# Mutating a minibinder against cytochrome c oxidase Cbb3

The target was cytochrome c oxidase Cbb3 from Flavobacteriaceae, possibly only one domain of it: MKIKINWGWAMVIAMAAFMTFILQYVYRTLADDTLEHHLVSEDYYKDELYYQHEIDKMNNASKLKENLVVERGDEGMQVTFPSDMEQSKITGIVYFQRPSDNRIDFKKEIVLDKNTMLVVDDKLINGRWNVKVDWKYDDQEYMFKKNLFY

The starting design was a 68-residue minibinder: NPPPHFSPAKMRALFALSIKALSLLPRLRRVVERRRRRGPSEEYDREIARIVAEILATLIEMIRIMFQ

Modelled complex:
């Protein structure tokens, strides 16, 4: 006995299965709260002018009488800004980049108490981190970079 | 009810729309994962809504072509 399937109905069934797959993917993506990704910024490409600007900012920081300090604390990463800078005039962003796994990179806006910021984040797991601090004080831009183990 | 007619031109259009829908899935996932990592914001919410709307519009167009 031959079973004949109408070609038109076979195509409808195939397309329905495809659409179900797409909708299930969308649902899982929107409902999944166990996925973590680590993009440091929305701008993924750097050009020569951007890199030169970073060097200039690091040179500015190297001229400071008191260096910015990044160290491991009990509950997170502690970032201490120079005591001679008024904290209300300090603005910027602290970036955390993991050399071994860029999926958990993150950034935090600078928020200080006594010129100190405690960075606590679920993504800040044990291992090596590149810390980049990009800040502005008195219309001058500064950058600090440090590789450390957390 | 009889099934819709599937001309070669219609099948090519359905294939192109299928590829478009598939290409939108990684974009959606990337924005959703960015939102989870960096926290919710109106920018991320708007972009997710836009991508979901485009996926749905693509599926609706596939249905429209399929039953033309």
């Amino acid at each position: 006995m031959k079973i004949k399937i109408n070609w038109g109905w076979a195509m409808v069934i195939a397309m329905a299965a495809f659409m179900t797959f797409i909708l299930q993917y969308v649902y899982r993506t929107l409902a999944d709260d166990t996925l973590e990704h680590h993009l440091v910024s929305e701008d993924y490409y750097k050009d020569e002018l951007y890199y030169q600007h970073e060097i200039d900012k690091m040179n500015n920081a190297s001229k400071l009488k008191e260096n910015l300090v990044v160290e491991r604390g009990d509950e997170g990463m502690q970032v201490t800004f120079p005591s001679d800078m008024e904290q209300s005039k300090i603005t910027g962003i602290v970036y955390f980049q993991r050399p071994s796994d860029n999926r958990i990179d993150f950034k935090k806006e600078i928020v200080l108490d006594k010129n100190t910021m405690l960075v606590v984040d679920d993504k800040l797991i044990n291992g090596r981190w590149n810390v980049k601090v990009d800040w502005k004080y008195d219309d001058q831009e500064y950058m600090f970079k440090k590789n450390l183990f957390y | 009810n009889p099934p819709p007619h599937f001309s070669p031109a219609k099948m090519r259009a359905l294939f192109a729309l299928s590829i478009k829908a598939l290409s939108l899935l990684p974009r959606l996932r990337r924005v959703v994962e960015r939102r989870r990592r960096r926290g919710p914001s109106e920018e991320y919410d708007r972009e997710i809504a836009r991508i979901v709307a485009e996926i749905l519009a693509t599926l609706i167009e596939m249905i429209r072509i399929m039953f033309q």

The binder's two helices lay against a largely hydrophobic, helical stretch of the target. Its N-terminal loop residues P3, P4 and F6 covered the target's N6, G8, W9, M11 and V12. From the binder's first helix, M11, S18, L22, L25, L28 and V32 ran along the target from M11 to T29. From its second, I55, L59, M62, I63 and M66 met the target's V12, M15, F18, M19, I22, L23 and V26.

Every structure and binding effect described here was computed, not measured. Each trial mutated the incumbent, the best design up to that point, and was compared with it.

## Trial 1: R37K

The binder's R37, in the first helix, only grazed the target's D105. With lysine there, predicted binding was essentially unchanged, and the starting design remained the incumbent. K37 found no lasting partner, which suggested that the original contact had contributed little.

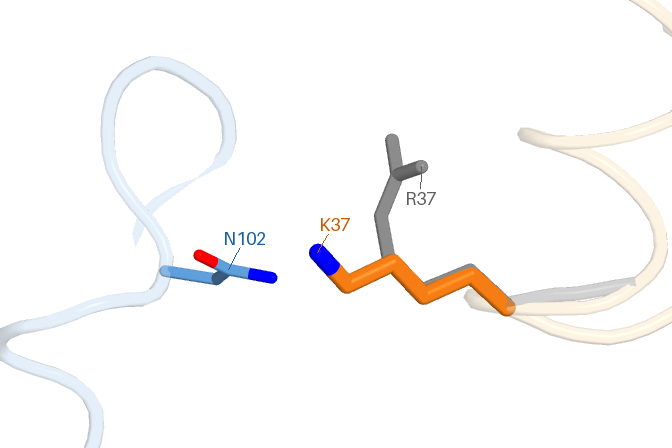
R37K near the target's N102, with the old side chain in gray, the new one in orange and target residues in blue. Throughout, dashed lines are the polar contacts of just the one model drawn; only those that persist from model to model count as bonds in the text.

## Trial 2: Y44D

Y44, in the binder's second helix, had no stable contact with the target. Aspartate was predicted to weaken binding greatly and was rejected. The variant could not be placed with confidence. No lost contact explained this, although the ring may have supported the binder's own fold.

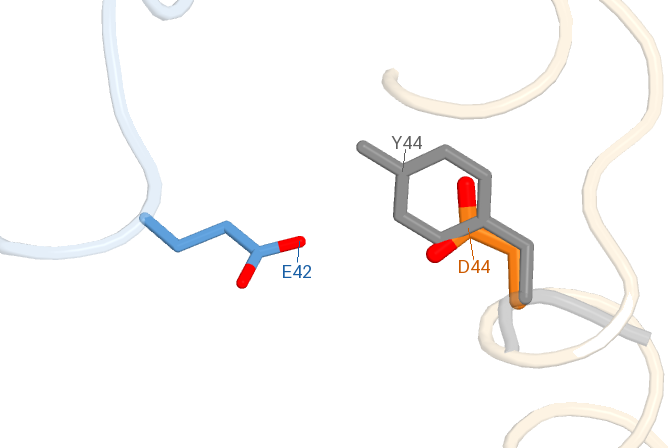
Y44D and the target's E42.

## Trial 3: R34Q

R34, in the binder's first helix, also lacked a steady partner. Computed binding stayed about level with glutamine, so the incumbent stood. The pose shifted and the binder's V32 reached the target's D33, but Q34 remained unengaged. In this setting, the charge appeared dispensable.

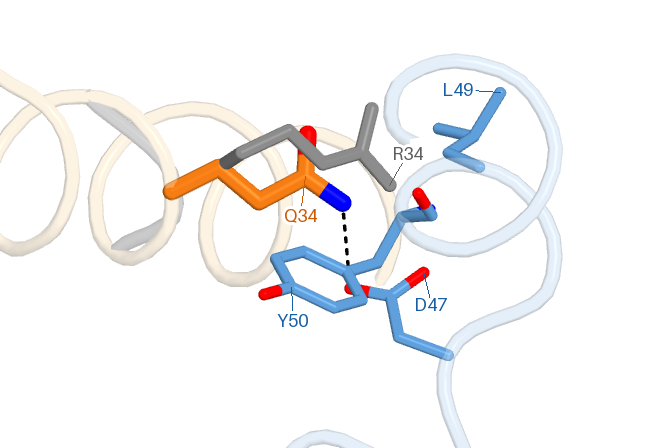
R34Q with the target's D47, L49 and Y50.

## Trial 4: M62L

From the binder's second helix, M62 packed against the target's F18 and M19. The modelled interface deteriorated sharply with leucine, and methionine stayed. No reliable pose emerged. Both residues are hydrophobic, so shape was the likely problem: branched leucine may not fit where a flexible, unbranched chain does.

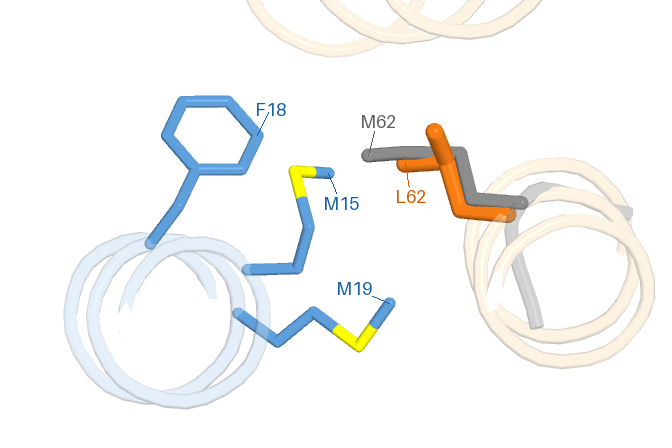
M62L beside the target's M15, F18 and M19.

## Trial 5: R29K

The binder's R29, in the first helix, brushed the target's Y25 and T29. Lysine made little difference to predicted binding and was not adopted. Despite a shift in pose, it brushed the same residues, so either long, positive side chain seemed adequate.

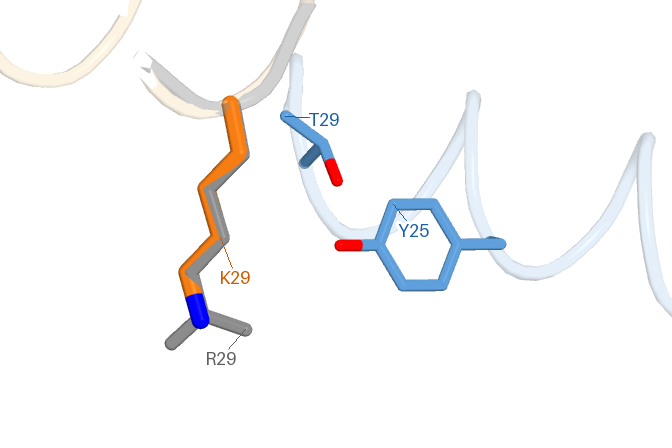
R29K next to the target's Y25 and T29.

## Trial 6: R37H

Histidine next replaced the binder's R37, with its marginal contact to the target's D105. Computed binding hardly moved, and the incumbent was retained. H37 held no steady contact, although the binder's A21 now packed against the target's F18. Like lysine, histidine apparently neither supplied nor removed anything important.

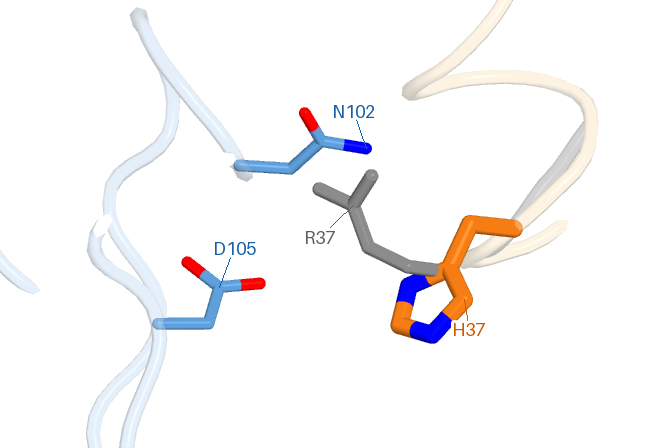
R37H with the target's N102 and D105.

## Trial 7: R38W

R38, near the end of the binder's first helix, made no lasting contact with the target. Tryptophan was predicted to strengthen binding, and this variant became the incumbent. The pose shifted, W38 packed against Y95 in a target strand, and the binder's A21 met the target's F18. The broad indole ring probably provided an anchor beyond the original helical site.

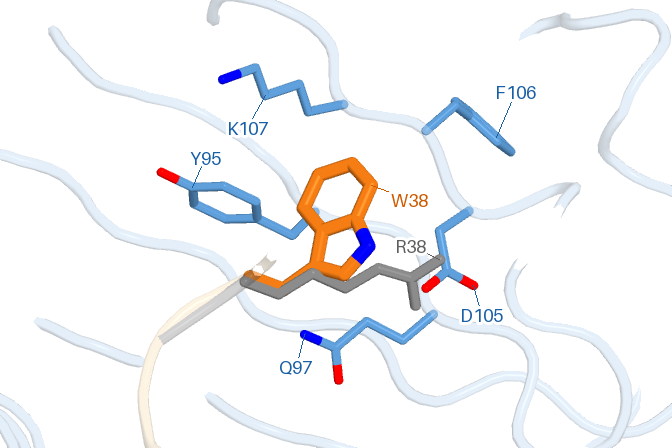
R38W with the target's Y95, Q97, D105, F106 and K107.

## Trial 8: S18D

The binder's S18, in the first helix, rested against the target's F18. Aspartate left predicted binding much as it was and was not carried forward. D18 kept that contact, while the binder's W38 gained the target's K145 and its F67 gained the target's V12. Tolerance of a charge suggested that this position was partly exposed to solvent.

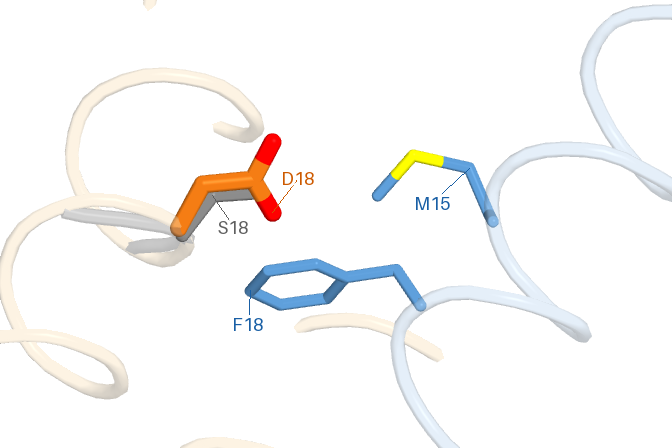
S18D beside the target's M15 and F18.

## Trial 9: R36M

In the incumbent, first-helix residue R36 formed a salt bridge with the target's E36. Computed binding fell steeply with methionine, which was discarded. The variant had no trustworthy pose. Methionine is long but uncharged, so loss of the ion pair was a plausible cause.

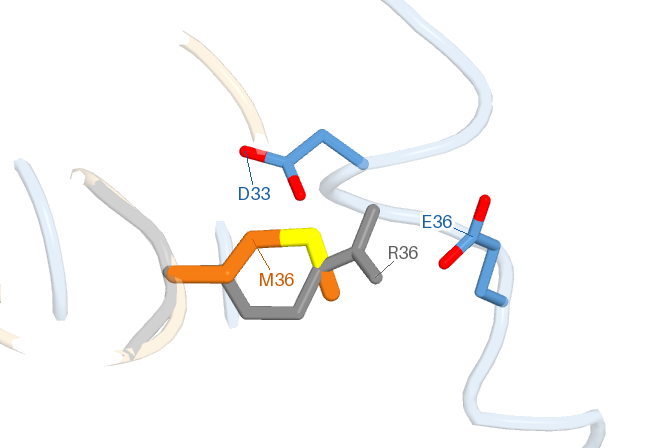
R36M with the target's D33 and E36.

## Trial 10: I19Q

I19, in the binder's first helix, had no stable target contact. The modelled interface was about as good with glutamine, and the incumbent held. Q19 also stayed clear of the target, while the binder's A21 lost its contact with the target's F18. Position 19 seemed not to need a hydrophobic residue.

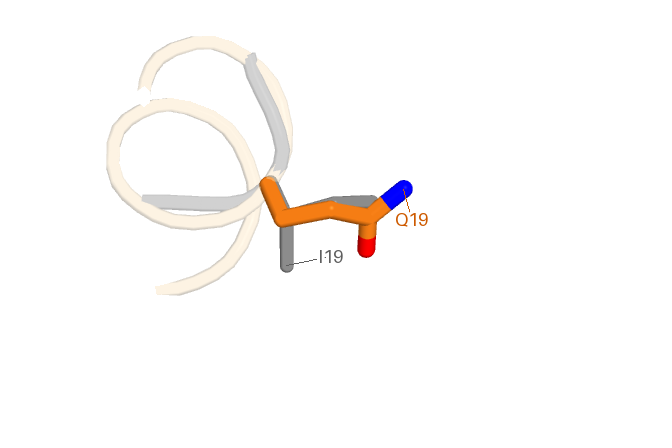
I19Q, with no target residue close enough to be drawn.

## Trial 11: L25F

The binder's L25, in the first helix, packed against the target's I22 and Y25. Phenylalanine was predicted to weaken binding, so leucine was kept. The variant's placement was uncertain. A larger, rigid ring may have crowded a space that suited leucine.

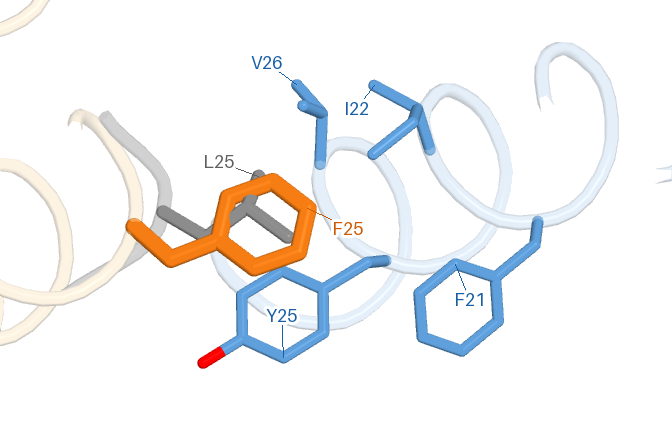
L25F among the target's F21, I22, Y25 and V26.

## Trial 12: D45I

D45, in the binder's second helix, had no steady partner on the target. With isoleucine, computed binding dropped a long way, and the mutation was rejected. No confident complex was obtained, and the contacts did not explain why. Aspartate may have helped stabilize the start of its helix.

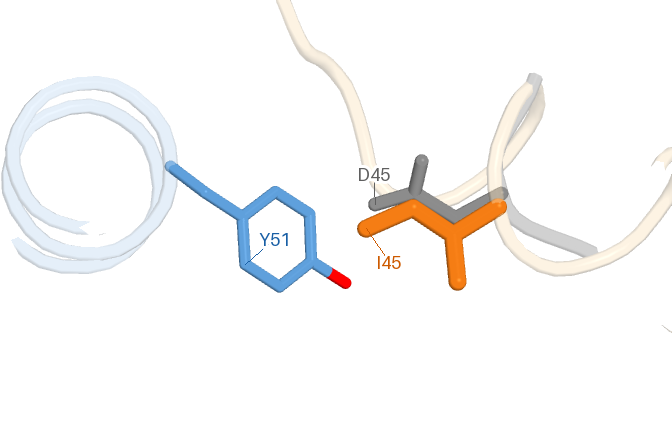
D45I and the target's Y51.

## Trial 13: R35M

The binder's R35, in the first helix, likewise lacked a persistent target contact. Methionine made the modelled interface much worse and was set aside. The pose could not be resolved reliably. No specific interaction accounted for this, though positive charge may have suited the nearby acidic target residues D33 and D47.

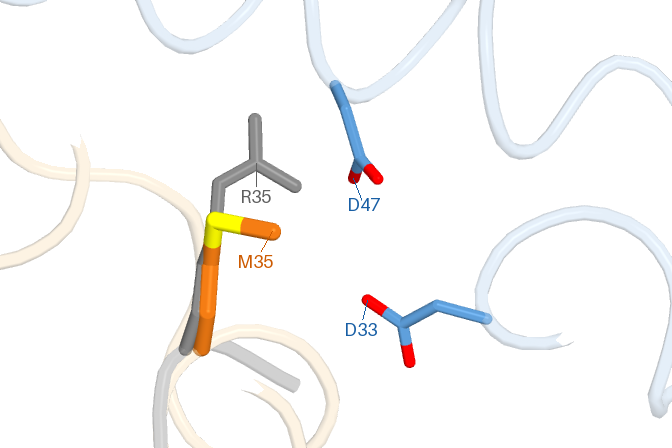
R35M with the target's D33 and D47.

## Trial 14: R37D

In the incumbent carrying W38, the binder's R37 had no steady target contact. Aspartate was predicted to strengthen binding greatly, making the design with both R37D and R38W the incumbent.

D37 formed a salt bridge with the target's K107, packed against its Y95 and made a backbone hydrogen bond to its K132. Elsewhere, the binder's R29 hydrogen-bonded to the target's Y25, and its R30 packed against and hydrogen-bonded to the target's N102. Negative charge probably suited this lysine-bearing surface, an attraction that arginine, lysine and histidine could not offer. Lysine and histidine had been tested without W38, however, so that comparison was imperfect.

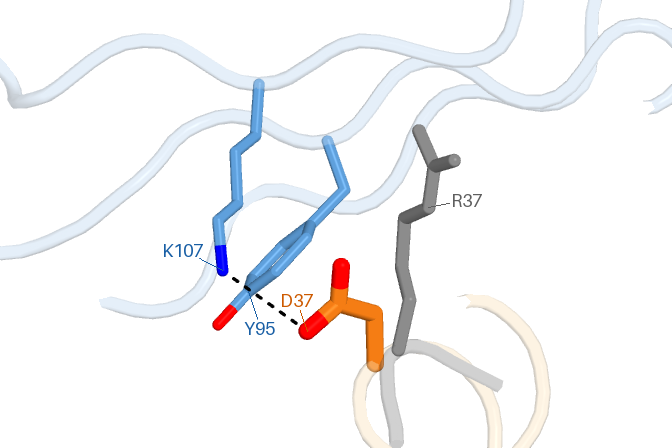
R37D with the target's Y95 and K107.

## Trial 15: R27E

R27, in the binder's first helix, made no stable contact with the target. Reversing its charge sent computed binding far down, and arginine stayed.

E27 did form a salt bridge with the target's R103, but the binder's R30 now lay close to that same positive residue and stopped packing against the target's N102. The binder's R34 lost its contacts with the target's Q97 and R98 backbone, bonding to the N102 backbone instead, while W38 gained the target's D105. The new ion pair apparently cost a better surrounding arrangement.

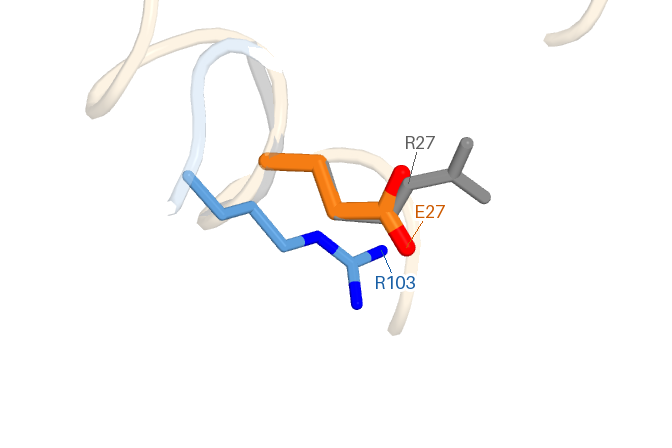
R27E and the target's R103.

## Trial 16: F6H

F6, in the binder's N-terminal loop, covered the target's G8, M11 and V12. A large loss of binding was predicted for histidine, and the incumbent was unchanged. The variant had no dependable pose. Its smaller, more polar ring was probably a poor match for this nonpolar patch.

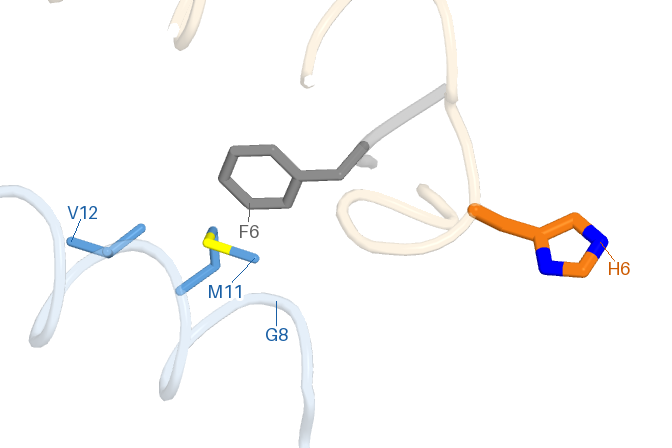
F6H beside the target's G8, M11 and V12.

## Trial 17: R34K

By now, the binder's R34 packed against the target's Q97 and N102, hydrogen-bonded to the R98 backbone and formed a salt bridge with D105. The modelled interface deteriorated severely with lysine, which was not kept.

K34 preserved these contacts except the one with Q97. The binder's R30 lost its hydrogen bond to the target's N102 and its packing against R103. Gains elsewhere, including a salt bridge from the binder's E43 to the target's R128, did not compensate. Arginine's flat guanidinium group may have organized this region better. Glutamine had probably been tolerated earlier because position 34 was not yet engaged.

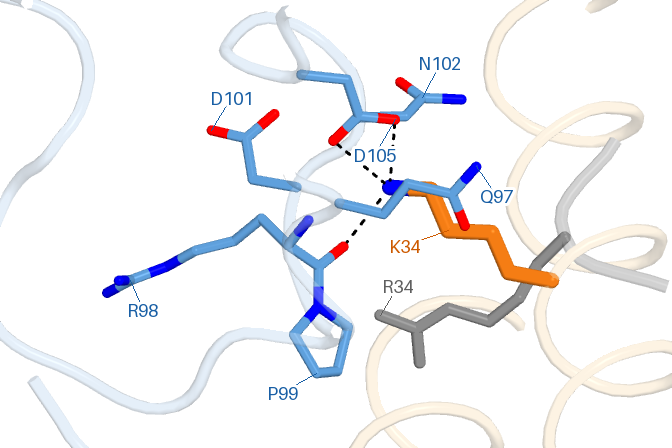
R34K among the target's Q97, R98, P99, D101, N102 and D105.

## Trial 18: D37Y

The binder's D37 paired with the target's K107 and also contacted its Y95 and K132. Tyrosine was predicted to weaken binding by a wide margin, so aspartate remained.

Y37 packed against and hydrogen-bonded to the target's E54, K132 and K145, the last bond involving backbone. However, the K107 salt bridge and Y95 contact disappeared, as did the binder's R29 hydrogen bond to the target's Y25. These losses suggested that a short, acidic side chain mattered more than a large ring's reach.

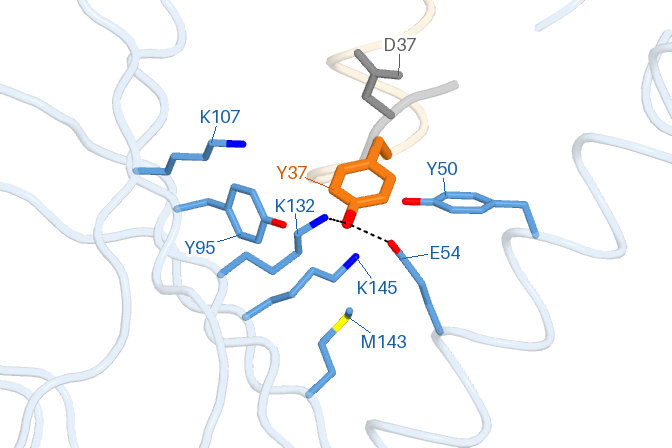
D37Y with the target's Y50, E54, Y95, K107, K132, M143 and K145.

## The final design

The best design carried R37D and R38W: NPPPHFSPAKMRALFALSIKALSLLPRLRRVVERRRDWGPSEEYDREIARIVAEILATLIEMIRIMFQ

Its predicted binding was far stronger than the starting design's, and its interface was modelled with confidence. It retained the helical contacts, while W38 lay against the target's Y95, F96, Q97, N130, V131 and K132. The binder's G39 and P40 made backbone hydrogen bonds to the target's Y50 and Y51, respectively. Its R35 now paired with the target's D33, and its Y44 hydrogen-bonded to the target's Q97.

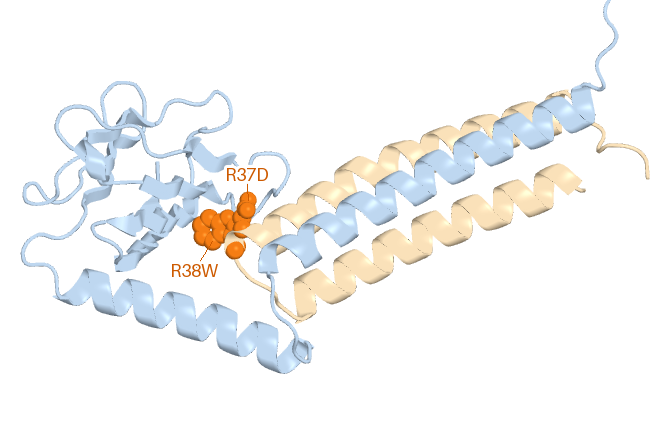
The final complex, with the target in pale blue, the binder in pale orange and the mutated side chains D37 and W38 as orange spheres.

## What this target wants from a binder

Along the target's helical stretch, the predictions favored closely fitted hydrophobic side chains: the binder's F6 over the target's G8, M11 and V12, L25 against I22 and Y25, and M62 against F18 and M19. Greater polarity at position 6, bulk at 25 or branching at 62 was unfavorable in the substitutions tested.

At the target's strands and adjoining loop, they favored tryptophan at binder position 38 against Y95, aspartate at 37 facing K107, and arginine at 34 beside Q97, R98 and D105. Binder positions 18 and 19 tolerated the polar replacements tried.

The predictions argued against methionine in place of the binder's R35 or R36, and against R27E, Y44D and D45I, even though most of those positions had no steady target contact when tested. They favored preserving the polar network around the target's N102 and K107 over adding contacts that displaced it.